Researcher: The target is an acid phosphatase from Microgastrinae, possibly a single domain of it: MKKNIFFHQVFRHGDRTPVEDETYPNDPYLHDDYHPLGKAQLTAKGKQRVYQLGQTLRTLYNDFLGDIYIPKNLVALSTGTTRTRMSLQLVAAALYPPKGPQVWNESLNWQPILTSYIPQDKDIFLKSFTCSEYLEEFKKVKELPDVKSEMEQFRPLMQNISAATGKEITTFYQLFLLSNGLTALAGLERPLPKWSEGIFPDGPLLDAVNFEYKIIFYNDKLKKLRSGRLLRNITDTMKDIVNGKPNYHPKMNLFSGHDQTVVALLAVLSDYVPHVPKFSSSVMVELLRRNDSYFVKARYYLGIPPTVADLKIPGCNVLCPFNEFMTLMKNFIASDEEMNCKIDV

The starting minibinder is: MDELLRILESIASEKNQKEAIEELKKFLEKNKDKIFDDDSGNTNGERIAFELALQLVKVYDSSSSSDSESKSEMKEIIRFARALLRASR

Modelled complex:
């Protein structure tokens, strides 16, 4: 009946060792490089988890994808970090193990899949939060009286954590970094520092991090500035397909990014409840055809647990007619002028 | 969905957990068609919480009472589902 004709997917990299920015002066692991990996590197658990994401995508879209890897059918793109690039390779490996004429080595159930990455200093696409216009609007949002009032409720937490860590904690982004570092340590099954007891993995630290994720999408302007370029990429491809353009397009976009990449889509495709998407979490956007009609469907793979939920696009049904979807997304899609921004280096 | 939140809180307390899981199974079966109906008015937070509750039952049914990994996974699932439901109220 209804058939997938295009699929766009963004996902968060797998479990990783702590990032340097997640350390602090009193960190018991301050000088640990997690031999042999180093900091900010994909772990064995992380490899298994993103491979499982790829197996899940294979199961959900098996007939659409087909067994044979055709390079022009897949755009595989990541941000410029080791963990995102390696995560992309693992998802691709699960999607297209060699079959039939593509078997090139009998003892290795793997084939090279073409992947690309955006250099970190040039990425306004998968890491749009670095654009100066976003940062200017975010500063204005943080000065709003109701935002400032809610921020003040977390001042005692910040003071306590500052004392324990030896780092002056004055921002919610710093709390987010500490929380992510604790999450990474927990995944490594390392003893957590005593100061985290009672506030992590749930409690006041989680509340503060969820508040950060609330305010980074506080208004429609912030949503457009974070999400609009990625949304433009998705909707341009869908329009080309629906309008019957003769040029070939890929069947699938597979984009490896970060938690903020995933929430950029959640924030505009759903009535987003502020939270940090887990390792390997994914947003999948499908273009479907039923007879002569086109529809859009969004899904969220949670990662931990490895569960898929269908999303209701705000103001529409789960299976949303294409023209209605385009009307609802109109104010979030980046214009030609908005596709560029100045990165503050 | 207030009922789901109450049941999840009962499971989280670990008092009479077997009975609370059975209550959850009945709730999920009773409400599965309603939750995913486009006309239901359910939020995505409520839809995700329902999926998490289905997974919670699977983890419970496949575990032993002393399995620390399953207990940890159940706690994480309950935490996420409760947060979504509270934010949807």
């Amino acid at each position: 009946m209804k058939k997938n004709i295009f699929f766009h997917q963004v996902f968060r990299h797998g479990d990783r060792t702590p990032v340097e920015d997640e350390t602090y002066p009193n960190d018991p692991y301050l000088h640990d490089d997690y031999h042999p990996l180093g900091k900010a590197q994909l772990t064995a658990k992380g490899k298994q988890r993103v491979y499982q994401l790829g197996q899940t995508l294979r199961t959900l879209y098996n007939d659409f994808l087909g067994d044979i890897y055709i390079p022009k059918n897949l755009v595989a793109l990541s941000t410029g970090t080791t963990r995102t690039r390696m995560s992309l390779q693992l998802v691709a490996a699960a999607l297209y193990p060699p079959k039939g004429p593509q078997v090139w080595n009998e003892s290795l159930n793997w084939q090279p899949i073409l992947t690309s990455y955006i250099p970190q200093d040039k990425d306004i696409f998968l890491k749009s939060f670095t654009c100066s216009e976003y940062l200017e609007e975010f500063k204005k949002v943080k000065e709003l009286p109701d935002v400032k009032s809610e921020m003040e409720q977390f001042r005692p937490l910040m003071q306590n954590i500052s004392a324990a860590t030896g780092k002056e904690i004055t921002t919610f982004y710093q709390l987010f970094l500490l929380s992510n570092g604790l999450t990474a340590l927990a995944g490594l099954e390392r003893p957590l520092p005593k100061w985290s007891e009672g506030i992590f993995p749930d409690g006041p630290l989680l509340d503060a991090v969820n508040f950060e994720y609330k305010i980074i999408f506080y208004n429609d302007k912030l949503k457009k500035l974070r999400s609009g370029r990625l949304l433009r990429n998705i909707t341009d491809t869908m329009k080309d397909i629906v309008n019957g353009k003769p040029n070939y397009h890929p069947k699938m976009n597979l984009f490896s990014g970060h938690d903020q990449t995933v929430v950029a889509l959640l924030a505009v495709l759903s009535d987003y409840v502020p939270h940090v998407p887990k390792f390997s979490s994914s947003v999948m956007v499908e273009l479907l055809r039923r007879n002569d009609s086109y529809f859009v469907k969004a899904r969220y793979y949670l990662g931990i647990p490895p569960t898929v939920a269908d999303l209701k696009i705000p103001g529409c049904n789960v299976l949303c007619p294409f023209n209605e979807f385009m009307t609802l997304m109109k104010n979030f899609i980046a214009s030609d002028e908005e596709m560029n921004c100045k990165i503050d280096v | 969905m207030d009922e789901l939140l109450r049941i999840l809180e009962s499971i989280a307390s670990e008092k009479n957990q077997k009975e609370a899981i059975e209550e959850l199974k009945k709730f999920l079966e009773k409400n599965k068609d309603k939750i995913f109906d486009d006309d239901s008015g359910n939020t995505n937070g409520e839809r995700i919480a329902f999926e998490l509750a289905l997974q919670l039952v699977k983890v419970y049914d496949s575990s032993s009472s002393s399995d620390s990994e399953s207990k940890s996974e159940m706690k994480e699932i309950i935490r996420f589902a409760r947060a979504l439901l509270r934010a949807s109220r």

Where do they meet?

Modeller: Mainly where the binder's third and fourth helices, and the loop before them, face the target's Asp202, Asp271 to Lys278, and Tyr300 to Val318. All structures and outcomes here come from prediction, with nothing measured.

Researcher: The binder's Arg47, in helix 3, grazes the target's Asp310, Lys312 and Val318. Is Arg47 to Glu likely to make it stickier?

Modeller: No, likely far less sticky. Glu only brushes Asp310, and the binder's Asp38 loses its hold on Lys312, Asn317 and Val318. Placing an acid beside Asp310 probably causes repulsion.

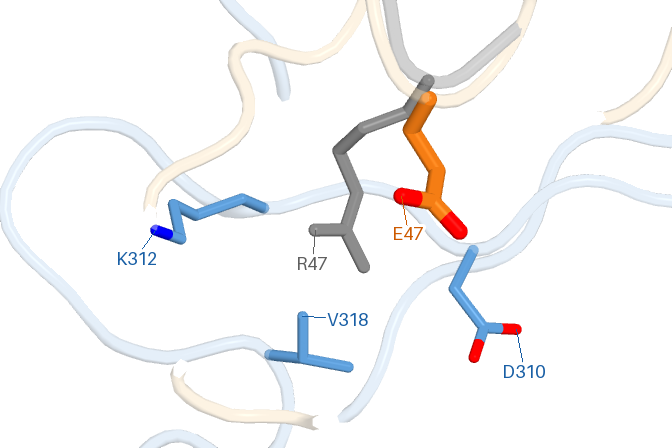
Arg47 to Glu, with the old side chain gray, the new one orange, and the target's Asp310, Lys312 and Val318 blue. Dashes in these pictures mark polar contacts in a single prediction; a bond that most other predictions lack is treated as absent in the text.

Researcher: The binder's Glu14 sits in a loop without steady target contact. Is Glu14 to Pro harmful or helpful?

Modeller: Neither, the prediction suggests. Pro also stays clear of the target.

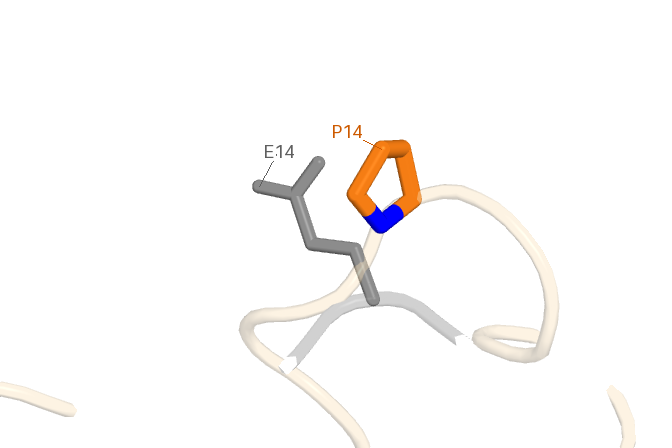
Glu14 to Pro, with no target residue close enough to draw.

Researcher: Assume the binder's Arg47, bordering Asp310, Lys312 and Val318, becomes Leu. Is binding predicted to drop?

Modeller: Yes, it's predicted to drop. Leu skims Asp310 and Val318, while the binder's Asp38 and Asn44 lose hydrogen bonds. Since a neutral residue also costs something, Arg's positive charge may help near Asp310.

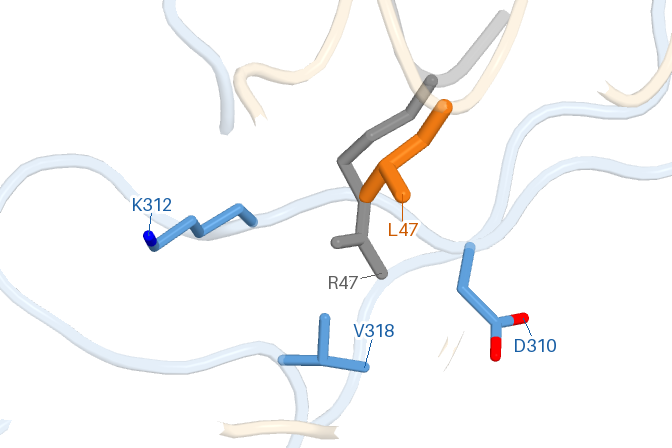
Arg47 to Leu, beside the target's Asp310, Lys312 and Val318.

Researcher: The binder's Glu76, in helix 4, forms a salt bridge with Lys278. Does Glu76 to Arg make it less effective?

Modeller: Yes, less effective in the model. The bridge disappears and Arg merely brushes Ile304. The target's lysine presumably favors an acidic partner.

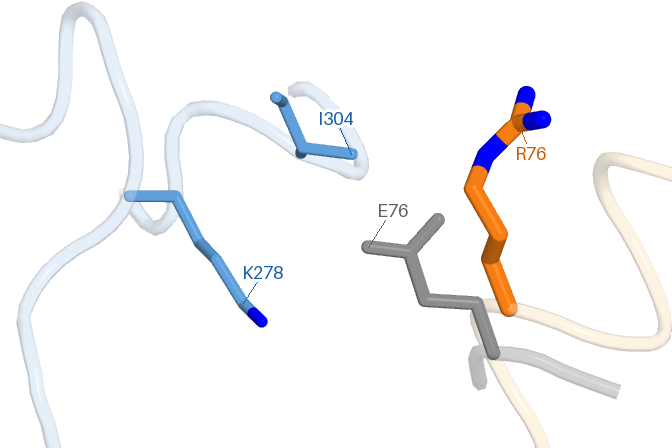
Glu76 to Arg, near the target's Lys278 and Ile304.

Researcher: The binder's Leu84, also in helix 4, rests against Val273. Would Leu84 to Ala bind better or worse than the running best?

Modeller: Worse, by prediction. Ala hardly reaches Val273. The binder's Phe80 and Ala87 gain contacts, but Asp38 and Asn44 lose hydrogen bonds. Ala is probably too small to cover this hydrophobic spot.

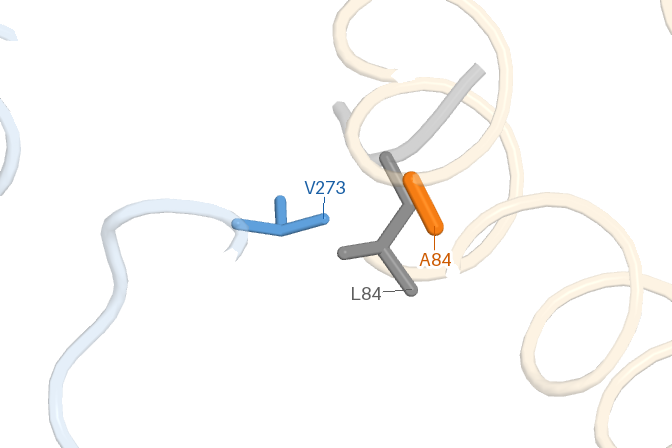
Leu84 to Ala, beside the target's Val273.

Researcher: The binder's Leu52, in helix 3, lies against Leu302 and Pro305. Its Arg79, in helix 4, touches Pro201 and forms a salt bridge with Asp202. Are Leu52 to Val and Arg79 to Ala together likely to make it stickier?

Modeller: No, likely unchanged. Val keeps Pro305 but loses Leu302, and Ala still touches Asp202. The binder's Arg82 takes over the salt bridge, which may compensate.

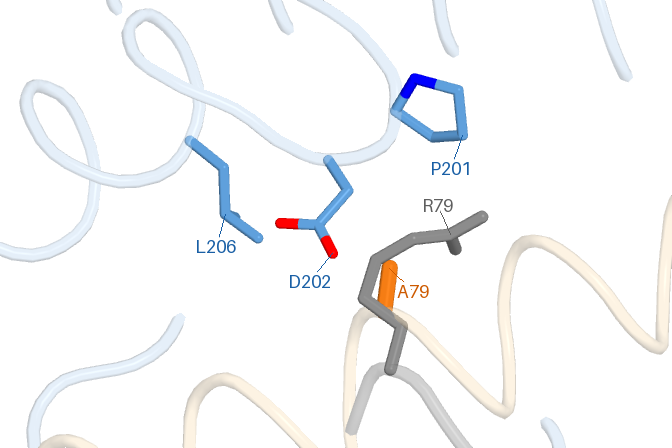
Arg79 to Ala, near the target's Pro201, Asp202 and Leu206.

Researcher: The binder's Glu51, in helix 3, leans on Ala309. Is Glu51 to Tyr harmful or helpful, combined with Arg79 to Lys at the Asp202 bridge?

Modeller: Harmful, going by the prediction. Tyr keeps Ala309 and adds a hydrogen bond to Asp310's backbone. Lys retains the bridge but loses Pro201, and the binder's Asn44 stops resting against Lys312. These mixed changes don't clearly explain the drop or single out either swap.

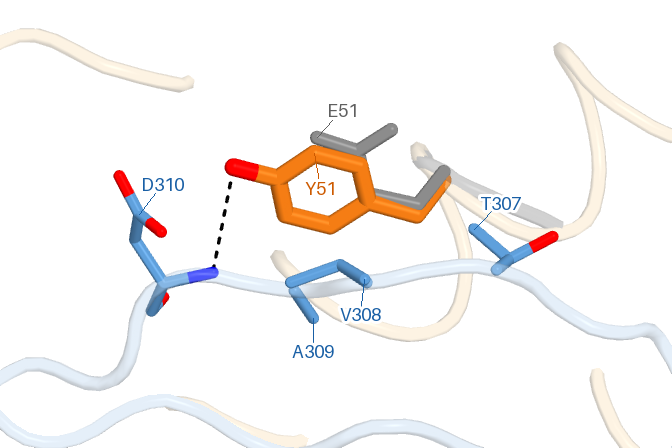
Glu51 to Tyr, alongside the target's Thr307, Val308, Ala309 and Asp310.

Researcher: The binder's Leu52 covers Leu302 and Pro305, while its Ala87, in helix 4, grazes Val273. With Leu52 to Gly and Ala87 to Ser, is binding predicted to drop?

Modeller: Yes, it's predicted to drop sharply. Gly scarcely meets Pro305, Ser still grazes Val273, and the binder's Asn44 loses Asp271. Gly removes hydrophobic bulk and tends to loosen helices, a plausible cause, though Ser's share is unknown.

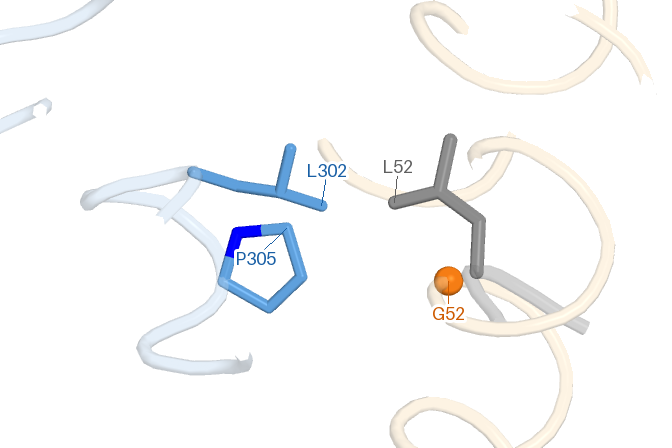
Leu52 to Gly, facing the target's Leu302 and Pro305.

Researcher: The binder's Asn44, in helix 3, hydrogen-bonds to Asp271 and Lys312's backbone and touches Leu311. Its Phe80, in helix 4, lies against His275. Do Asn44 to Trp and Phe80 to Thr make it less effective?

Modeller: Yes, far less effective in the prediction, which no longer places the binder reliably. Trp may crowd a snug polar site, or Thr may leave His275 uncovered. This variant can't separate the two.

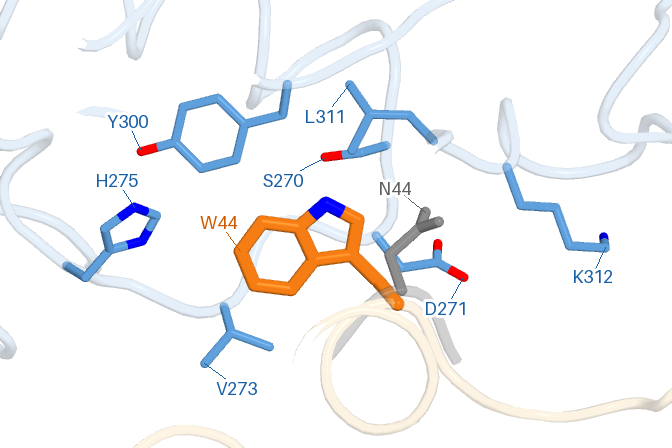
Asn44 to Trp, among target residues including Asp271, Leu311 and Lys312.

Researcher: The binder's Asn44 sits among Asp271, Leu311 and Lys312, and its Leu84 on Val273. Would Asn44 to Ser with Leu84 to Phe bind better or worse?

Modeller: Better, as modelled, so this becomes the running best. Ser gives up Asp271 but keeps Leu311 and the bond to Lys312's backbone. Phe spans Val273 and His275, and the binder's Asp38 shifts to pair backbones with Val318. Broader coverage by the ring would fit Ala's poor showing at 84, but neither swap can take sole credit.

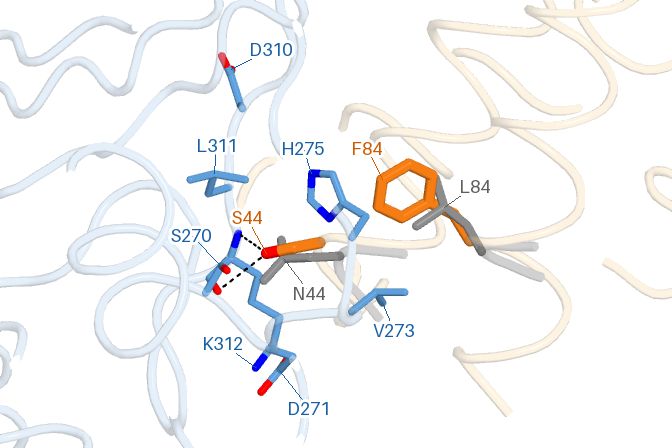
Asn44 to Ser and Leu84 to Phe, with target residues including Asp271, Val273, His275, Leu311 and Lys312.

Researcher: In helix 4, the binder's Ala83 brushes Val273 and Ala87 now rests on it. Are Ala83 to Ser and Ala87 to Met likely to make it stickier?

Modeller: No, likely unchanged. Ser still brushes Val273, Met finds no steady contact, and the Glu76 bridge to the target's Lys278 lapses. The contacts don't explain why those losses are tolerated.

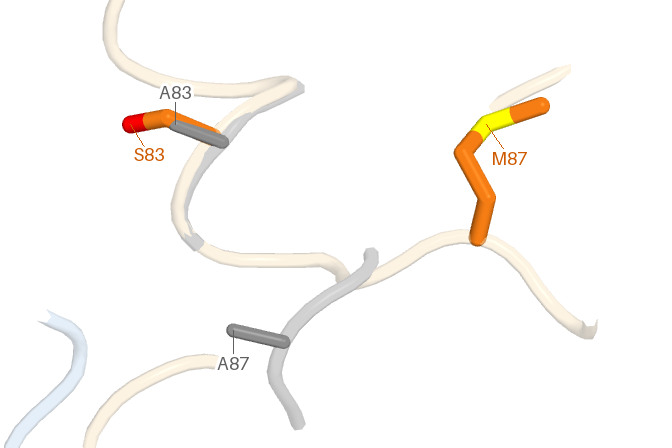
Ala87 to Met and Ala83 to Ser, with the old binder overlaid on the new pose and no target residue close enough to draw.

Researcher: The binder's Asn42, in the loop before helix 3, just reaches Lys312. Is Asn42 to Tyr harmful or helpful?

Modeller: Helpful, the model suggests, and Tyr42 joins Ser44 and Phe84 in the running best. Tyr touches Lys312 only lightly too, so the contacts leave the gain unexplained.

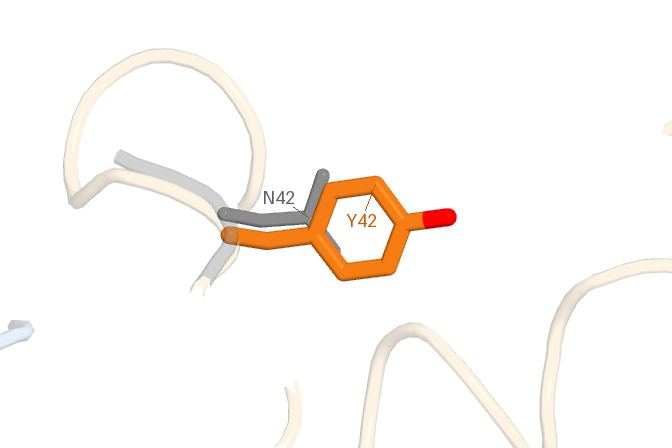
Asn42 to Tyr, with no target residue close enough to draw.

Researcher: The binder's Ile78, in helix 4, has no lasting target contact. With Ile78 to Val, is binding predicted to drop?

Modeller: No, it's predicted to stay level. Val is a similar branched residue and also stays off the interface.

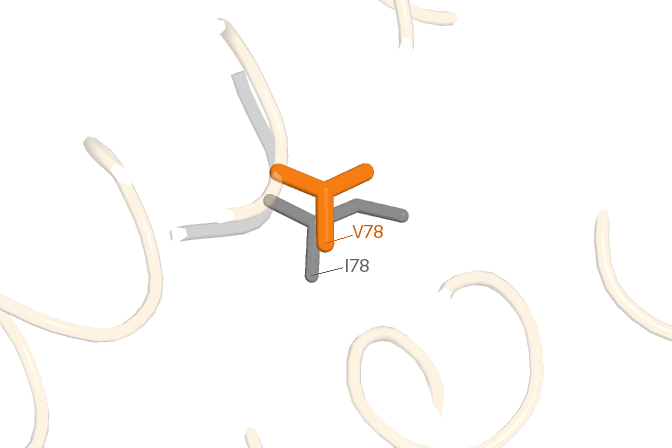
Ile78 to Val, with no target residue near enough to show.

Researcher: The binder's Gln55, in helix 3, lies against Pro305. Does Gln55 to Ser make it less effective?

Modeller: No, it's expected to be equally effective. Ser still meets Pro305, so Gln's length seems unnecessary.

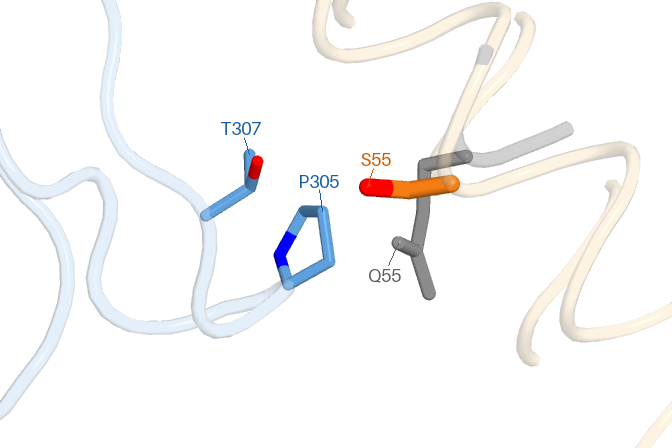
Gln55 to Ser, beside the target's Pro305 and Thr307.

Researcher: The binder's Lys30, in helix 2, makes no steady target contact. Would Lys30 to Glu bind better or worse?

Modeller: Neither, it's predicted to be about the same. Glu has no target partner either, which probably makes the charge reversal harmless.

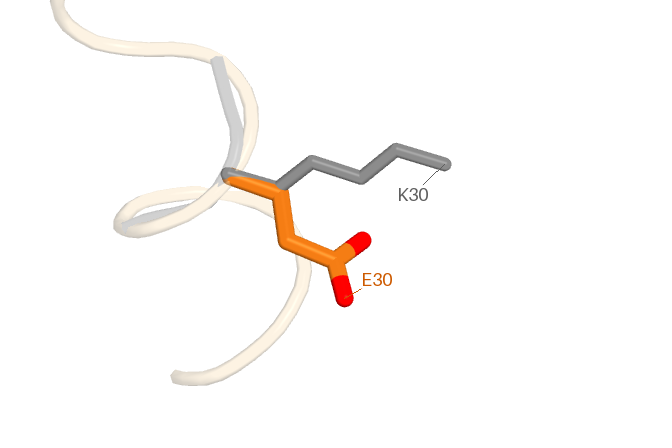
Lys30 to Glu, with no target residue within drawing range.

Researcher: In helix 3, the binder's Gly45 has no steady contact and Gln55 meets Pro305. Are Gly45 to Ala and Gln55 to Ser likely to make it stickier?

Modeller: No, likely unchanged. Ser keeps Pro305 and Ala just grazes Val273. Ser alone is neutral, so Ala apparently adds little.

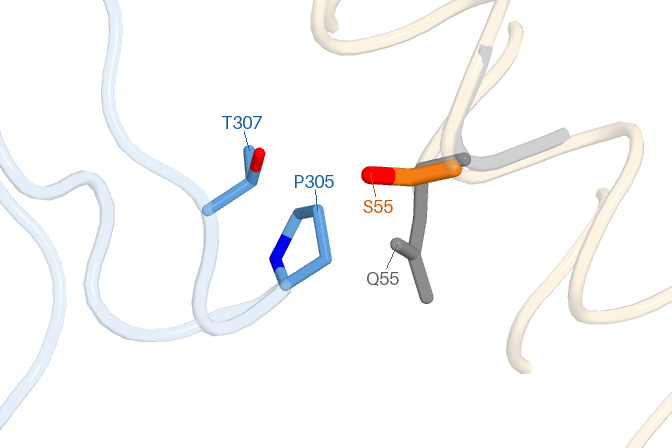
Gln55 to Ser in this paired variant, near the target's Pro305 and Thr307.

Researcher: The binder's Glu46, in helix 3, doesn't steadily touch the target. Is Glu46 to Tyr harmful or helpful?

Modeller: Neither, by prediction. The ring finds no target surface to settle on.

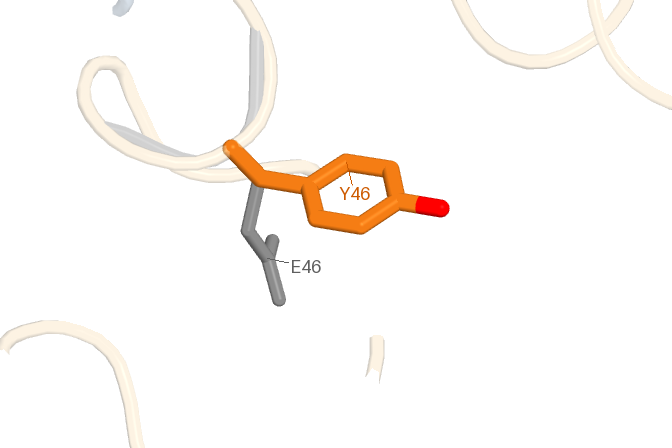
Glu46 to Tyr, with no target residue close enough to draw.

Researcher: Which design comes out best overall?

Modeller: The one carrying Asn42 to Tyr, Asn44 to Ser and Leu84 to Phe. It has a confidently modelled interface and is predicted to bind far better than the start: MDELLRILESIASEKNQKEAIEELKKFLEKNKDKIFDDDSGYTSGERIAFELALQLVKVYDSSSSSDSESKSEMKEIIRFARAFLRASR

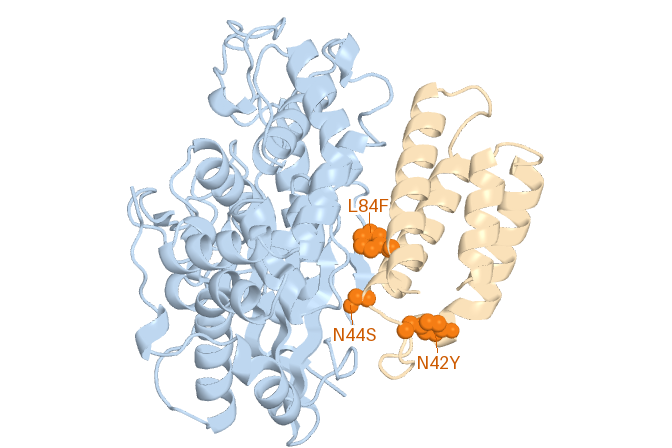
The final complex, with the target pale blue, the binder pale orange and the changed side chains as orange spheres.

Researcher: So what does this target want from a binder?

Modeller: The predictions favor a hydrophobic center. The binder's Ile48, Leu52 and Ile77 cover the patch around the target's Tyr300, Leu302 and Pro305, while Phe80 and Phe84 cover His275 and Val273. Nearby, they favor a small polar residue at binder position 44, bonding to Lys312's backbone, and Tyr at 42, for unclear reasons. The binder's Asp38 loop pairs with Val318.

Around the edge, they favor complementary charges: Arg47 near the target's Asp310, Glu76 facing Lys278, and an arginine within reach of Asp202. They disfavor reversing the charge at 47 or 76, Leu at 47, and Ala at 84. On evidence from paired swaps only, they also caution against Gly at 52, Trp at 44 with Thr at 80, and Tyr at 51 with Lys at 79.